# Tuning a nanobody against a poppy protein

The target is the pentacotripeptide-repeat region of a PRORP domain-containing protein from Papaver somniferum.

Target sequence: MSKWNCKPNVVSYSAIIDSLCKGGLVDEALVVFSEMHRDLSVVPNVVVYTSLINGLCNSGRLIEVKRLFDDMVSRRISADVKTYNCMIHGHCLHGEQEEARRYLD

Starting nanobody, numbered sequentially along the chain: QVQLVESGGGLVRPGGSLRLSCAASGSLGMIVNTGWYRQAPGKQRELVARIHLARSTNYADSVKGRFTISRDNAKNAVYLQMNSLKPEDTAVYYCNAEDLFEPGREYWGQGTQVTVSS

Co-folded model of the target and the binder:
Amino acid sequence: MSKWNCKPNVVSYSAIIDSLCKGGLVDEALVVFSEMHRDLSVVPNVVVYTSLINGLCNSGRLIEVKRLFDDMVSRRISADVKTYNCMIHGHCLHGEQEEARRYLD
Amino acid sequence: QVQLVESGGGLVRPGGSLRLSCAASGSLGMIVNTGWYRQAPGKQRELVARIHLARSTNYADSVKGRFTISRDNAKNAVYLQMNSLKPEDTAVYYCNAEDLFEPGREYWGQGTQVTVSS
Repeated sequence: MSKWNCKPNVVSYSAIIDSLCKGGLVDEALVVFSEMHRDLSVVPNVVVYTSLINGLCNSGRLIEVKRLFDDMVSRRISADVKTYNCMIHGHCLHGEQEEARRYLD
Repeated sequence: QVQLVESGGGLVRPGGSLRLSCAASGSLGMIVNTGWYRQAPGKQRELVARIHLARSTNYADSVKGRFTISRDNAKNAVYLQMNSLKPEDTAVYYCNAEDLFEPGREYWGQGTQVTVSS
């Protein structure tokens, strides 16, 4: 807890974010993600985005899911099958079946 | 396009209270840092209070103990409770927000006038 500038790497950020999302602490995961975005030495990968998308989808926060997906695309990070499955399941669970169909392609 | 809308300003006597509200419209998504700045006539804009997504707060010394900032993450809204108002608090108060996905990009409201006068 000293200020020694020990910054997490992508693996550490990913592990923390995933753990927080699985624990239902999505706002805390977003705080860590915001720190990751400000750290110029670290670039988020598809694993980080998928963890956040899954957490937000399970919480029904679908506007934020779309925002996060658009950010991933704007960074040229390709969504994988797991990412699309999370999007489909989240939108289906919360009554947005037309949006869910869009992700089946 | 993100837009911030302030409300709650007005005229109040010294010692009175006001509550400012700021709501984001559009698709701001997630706000990391948000808060209030103020600018009195002939002065530079100064920080009044700021609150982080993690709920940590930062206050100008001149308002500590009198003003309380809070946020409602579900509504992307921030509030400033201003108690024990003084004539020196007279200013235009501006809402400010920093989007999570665009670090360093700040959005500003149009401002709301607060006047503390006898």

None of these binders has been made or assayed; every structure and binding outcome is a prediction.

## The CDR loops against the target's helices

Modeling suggests that, with L100->Y and P103->H together in CDR3, the binder loses a great deal of affinity. In the starting design, L100 rests against target F33 and S34, while P103 only grazes target H37. The mutant cannot be placed on the target with confidence. Tyrosine may be too bulky for the leucine's site, but the two effects cannot be separated. The starting design remains the incumbent, the best so far and the parent of the next mutant.

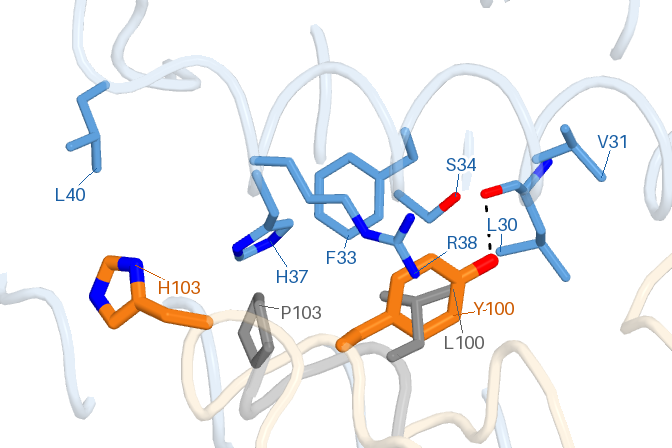
L100->Y and P103->H near target F33, S34 and H37, with old side chains gray, new ones orange and target residues blue. Each close-up shows one of several predicted models, with close polar atoms joined by dashes; a bond that most other predictions lack is treated as absent in the text.

The predicted affinity conferred by L53->F, in CDR2, trails that of the incumbent. The leucine lies against target L30 and V31, and with phenylalanine no reliable binding arrangement emerges. Both side chains are hydrophobic, so the likely problem is shape: a rigid, flat ring may not settle where an aliphatic chain does.

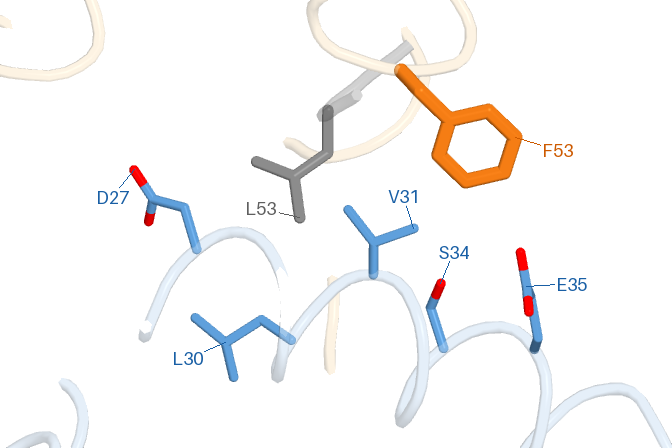
L53->F, overlaid on the earlier design's pose, near target D27, L30 and V31.

If P103->N goes ahead in CDR3, the incumbent is expected to be roughly matched as a binder. Proline's light touch on target H37 gives way to an asparagine with no lasting contact. Neither that touch nor proline's backbone rigidity seems to matter much here, and with nothing gained, P103 stays.

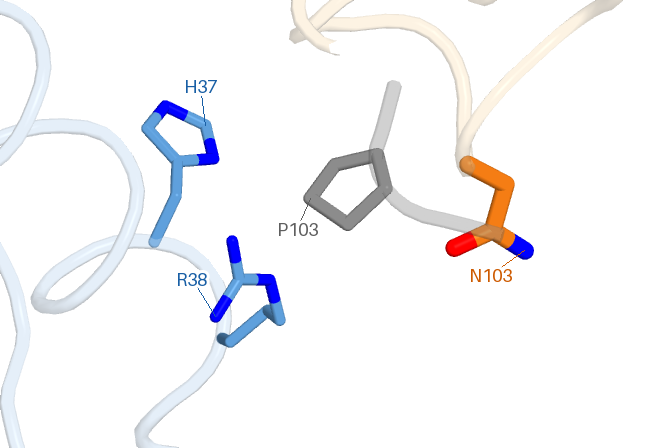
P103->N beside target H37 and R38.

For V32->S, in CDR1, the prediction is a neutral change. Valine only brushes target S34, and serine finds no steady partner. Elsewhere, binder F101 gains contact with target H37 while binder L100 loses contact with target F33. These shifts may offset each other, and the replacement is not kept.

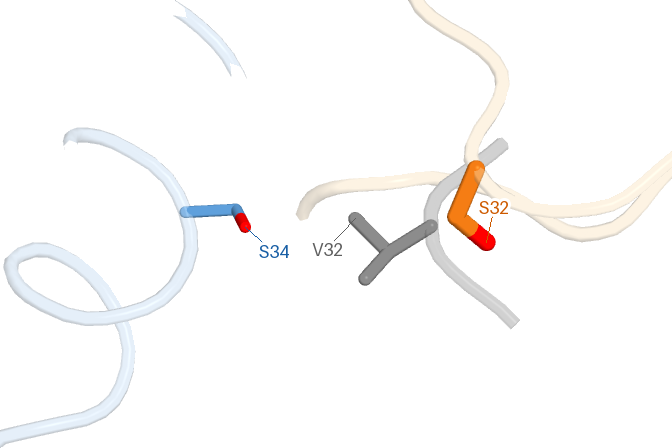
V32->S beside target S34.

Consider F101->Y, in CDR3. It is predicted to hurt binding severely. The phenylalanine nestles among target F33, R67, L68 and D71, whereas the mutant has no dependable placement. Tyrosine adds only a hydroxyl, which suggests a site with no spare room, or no partner to repay that polar group for the water it must shed.

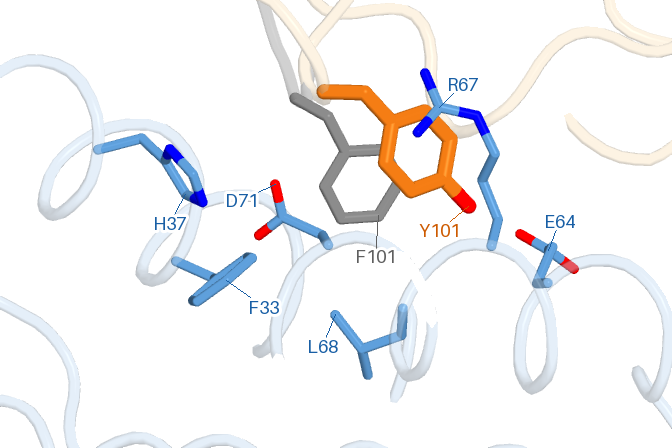
F101->Y, overlaid on the earlier design's pose, among target F33, R67, L68 and D71.

Computed affinity after L53->F and F101->R stands far below that of the incumbent. This mutant alters both the CDR2 contact with target L30 and V31 and the CDR3 contact around target F33 and L68, and its pose is uncertain. The drop exceeds that for L53->F alone, which implicates the arginine, plausibly because it brings positive charge to hydrophobic residues and to target R67.

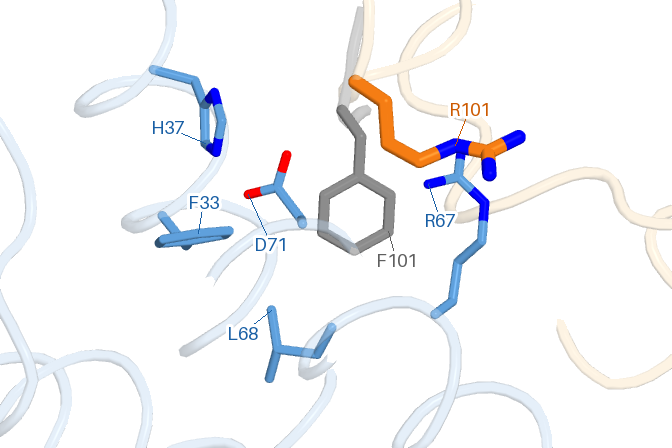
F101->R, overlaid on the earlier design's pose, near target F33, R67 and L68.

## CDR1 and the surface around target E64

Modeling suggests that, upon M30->H, the binder loses much of its affinity. This CDR1 methionine lies against target L30 and E64; with histidine, no convincing complex is found. Methionine is flexible and largely nonpolar, so it can probably follow a surface that a shorter, polar ring cannot.

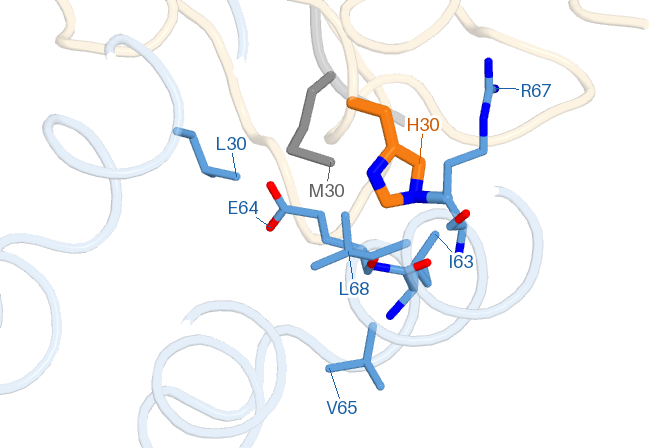
M30->H near target L30, E64 and R67.

With L28->E, also in CDR1, predicted affinity falls short of the incumbent's. The leucine makes only glancing contact with target R67. One might expect glutamate to pair with that arginine, but the mutant has no trustworthy pose to support the idea. So faint a starting contact does not explain the loss.

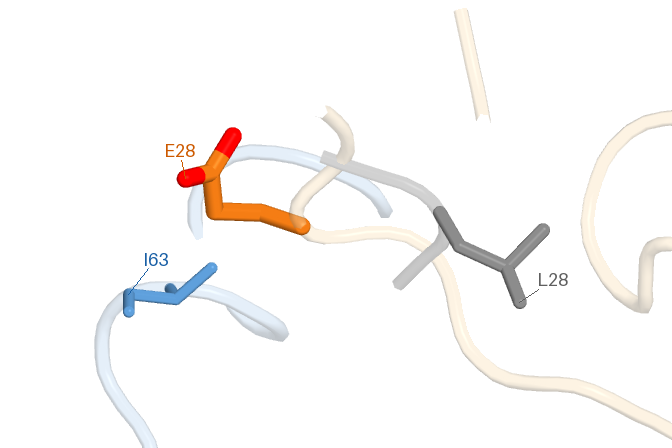
L28->E, overlaid on the earlier design's pose, near target I63.

If M30->H is combined with E98->I, the incumbent is expected to remain much the better binder. E98, in CDR3, has no persistent target contact at this stage, while M30 meets target L30 and E64. The mutant's position is unresolved. M30->H is already very costly alone, so this says little about isoleucine at 98.

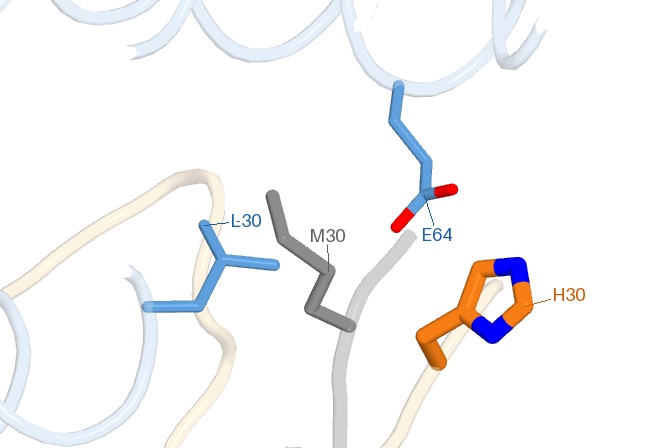
M30->H beside target L30 and E64.

## CDR2, CDR3 and the stretch from target L30 to R38

For L100->S, the prediction is a large setback. Leucine covers target F33 and S34, and the serine mutant cannot be positioned reliably. This replacement isolates position 100, and suggests that a small, polar side chain cannot supply the nonpolar surface that the target's aromatic ring favors.

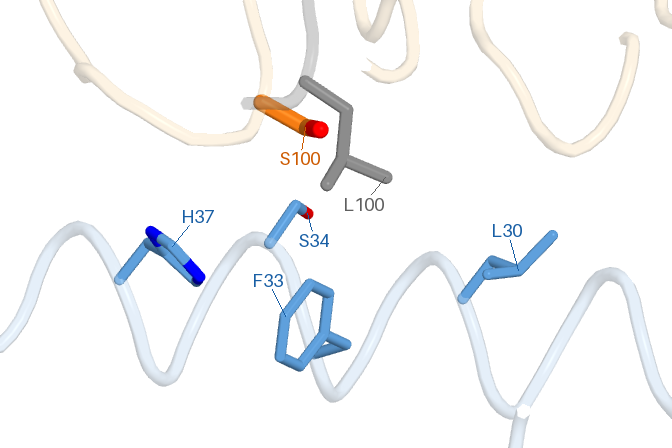
L100->S near target L30, F33 and S34.

Take H52->Q, in CDR2. It is predicted to help binding. Neither histidine nor glutamine holds a steady target contact in this comparison, and the differences appear elsewhere. Binder framework residues N73 and A74 gain backbone hydrogen bonds with target R67, while binder D99 loses its salt bridge to that arginine and binder A54 leaves target V31. The benefit may be indirect, through a small change in how the nanobody sits. This mutant becomes the incumbent.

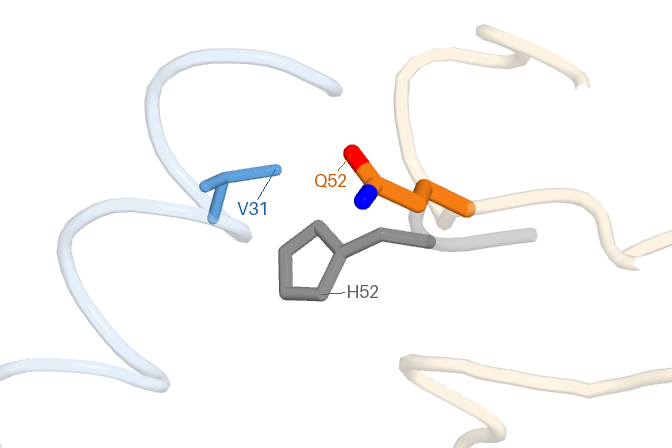
H52->Q near target V31.

Modeled affinity after V32->G and E98->L stands far below that of the new incumbent. In that design, binder V32 rests on target S34 and binder E98 forms a salt bridge with target R38. The mutant yields no credible pose. Glycine removes a side chain and may loosen CDR1, while leucine cannot pair with a charge, so either or both could be responsible.

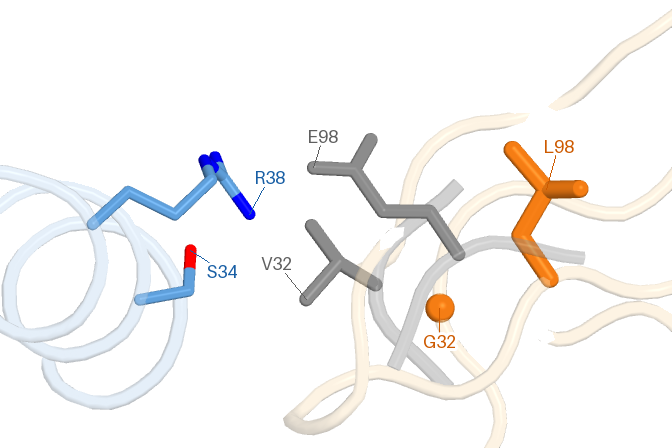
V32->G and E98->L beside target S34 and R38.

Modeling suggests that F101->V costs the binder a large share of its affinity. The phenylalanine still sits among target F33, R67, L68 and D71, and now also has a backbone hydrogen bond with target R75. With valine, the binding geometry is uncertain. Hydrophobicity alone is apparently insufficient: taken with tyrosine and arginine, this points to a site that fits phenylalanine closely.

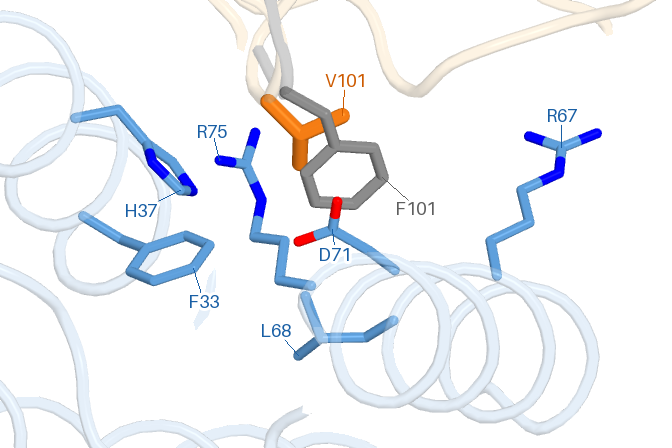
F101->V among target F33, R67, L68, D71 and R75.

The predicted affinity conferred by L53->I and D99->E exceeds that of the incumbent. Isoleucine keeps leucine's contacts with target L30 and V31, neither acid at CDR3 position 99 engages the target steadily, and binder L100 loses a contact with target L30. The contacts do not explain the gain. Isoleucine's different branching may fit better, but neither replacement can be credited alone. Both are carried forward.

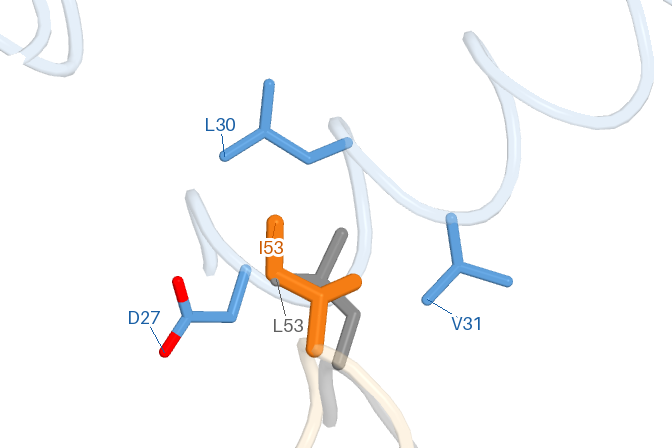
L53->I near target D27, L30 and V31.

If V32->L goes ahead in CDR1, the incumbent is expected to be outperformed. Leucine keeps the contact with target S34, while binder L100 regains target L30 and binder P103 settles against target S34. Serine made little difference here, so valine may have been contributing little, whereas the longer leucine may fill space and help seat CDR3. The incumbent now includes L32.

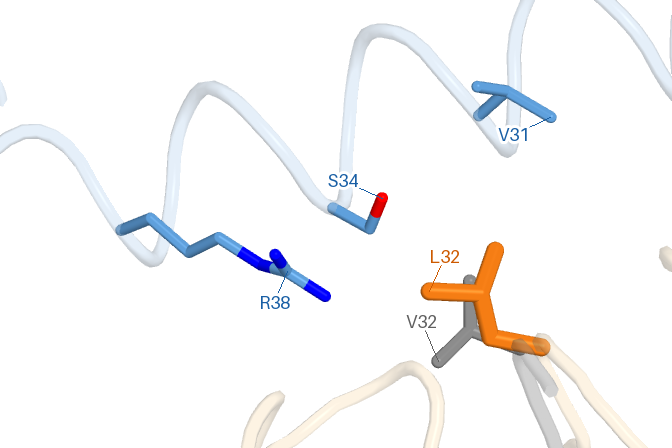
V32->L near target V31, S34 and R38.

## Around target R67 and L30

For L28->Q with G29->Y, both in CDR1, the prediction is a setback. Glutamine skims target R67 just as leucine does, and tyrosine turns glycine's faint touch on that arginine into a backbone hydrogen bond. An added bond evidently does not guarantee a better design. The cost might lie in losing glycine's backbone freedom, or in again making position 28 polar.

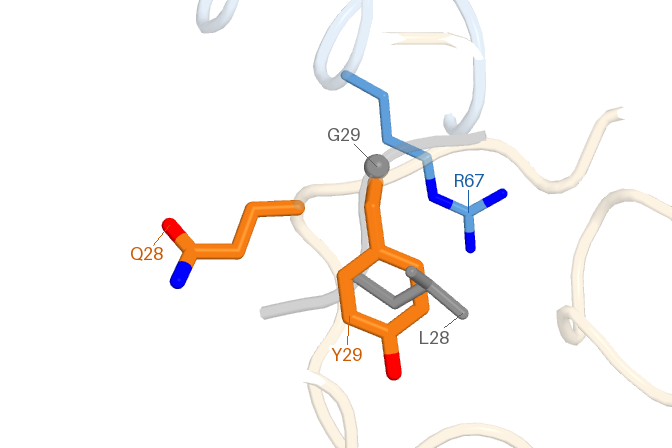
L28->Q and G29->Y beside target R67, with the old binder overlaid on the new pose.

Now consider L32->H with L100->R. The pair is predicted to hurt binding badly. Binder L32 lies against target S34, and binder L100 against target L30 and F33; the mutant has no well-defined pose. Burying arginine's charge on that hydrophobic patch is a plausible cause, in keeping with the serine result at 100, though histidine may contribute.

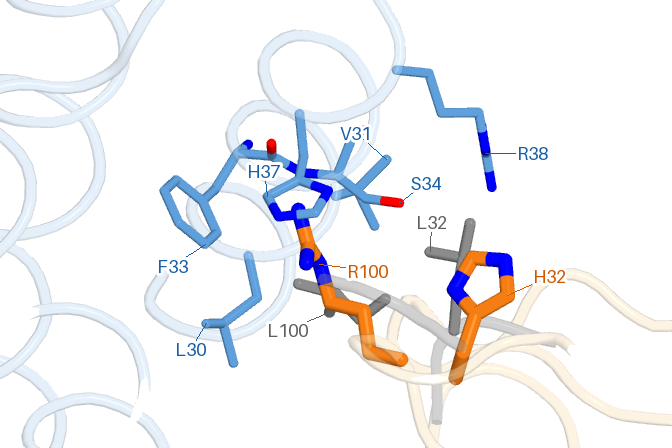
L32->H and L100->R near target L30, F33 and S34.

Computed affinity after M30->R stands far below that of the incumbent. The CDR1 methionine now touches target L30, E64 and R67, and the mutant cannot be confidently placed. Arginine could in principle pair with target E64, but it would also approach the positive R67. As with histidine, the site seems to prefer a nonpolar chain despite its charged neighbors.

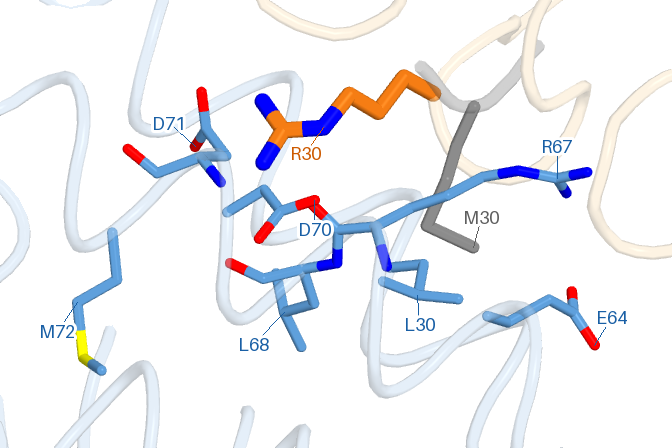
M30->R, overlaid on the earlier design's pose, near target L30, E64 and R67.

Modeling suggests that, upon I53->R in CDR2, the binder retains about the same affinity. Isoleucine contacts target L30 in the incumbent. Arginine preserves that contact, lies along target D27 and forms salt bridges with target D27 and E64. However, it also comes close to the like-charged target R61, and binder A54 loses its contact with D27. Gains and costs may cancel, and I53 stays.

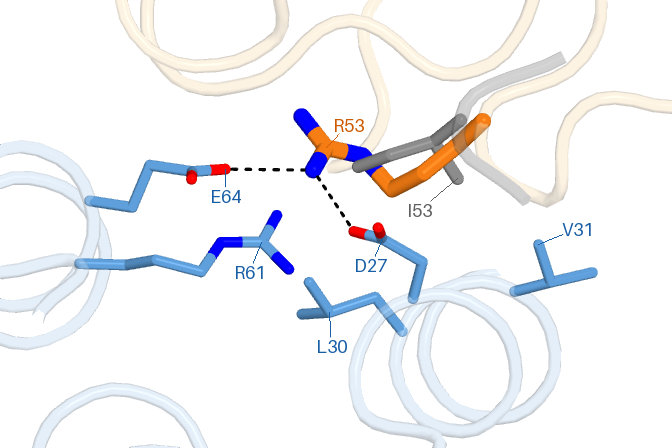
I53->R near target D27, L30, R61 and E64.

## The interface as a whole

The best design carries H52->Q, L53->I, D99->E and V32->L, and is predicted to bind far better than the starting nanobody, with a confidently modeled interface.

Final sequence: QVQLVESGGGLVRPGGSLRLSCAASGSLGMILNTGWYRQAPGKQRELVARIQIARSTNYADSVKGRFTISRDNAKNAVYLQMNSLKPEDTAVYYCNAEELFEPGREYWGQGTQVTVSS

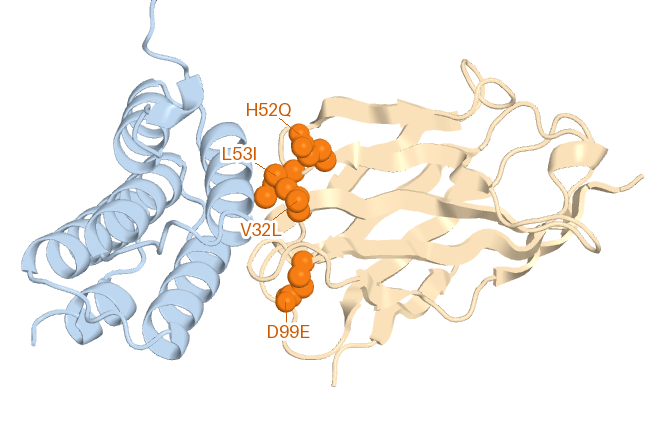
The whole final complex, with the target pale blue, the binder pale orange and the side chains that differ from the start as orange spheres.

The predictions favor a hydrophobic center built from binder M30, L100 and F101. Position 30 suits a flexible, nonpolar chain against target L30, E64 and R67. Position 100 suits leucine against target L30 and F33, and position 101 an unsubstituted aromatic ring among target F33, R67, L68 and D71.

Around that center, they favor leucine at binder position 32, against target S34, and glutamine at 52, which touches target V31 in the final model. Position 53 accepts an aliphatic chain or a flexible arginine. Binder A54 rests on target D27 and E28, and binder P103 on target S34, H37 and R38. Polar support comes from binder E98 pairing with target R38, and from backbone hydrogen bonds linking binder N73 and A74 to target R67, though no mutant isolates their worth.

The predictions argue against polar or charged side chains at 30 and 100, any of the tested departures from phenylalanine at 101, a phenylalanine at 53, and probably polar residues at 28. What they favor for this target is an intact hydrophobic center with modest replacements around it.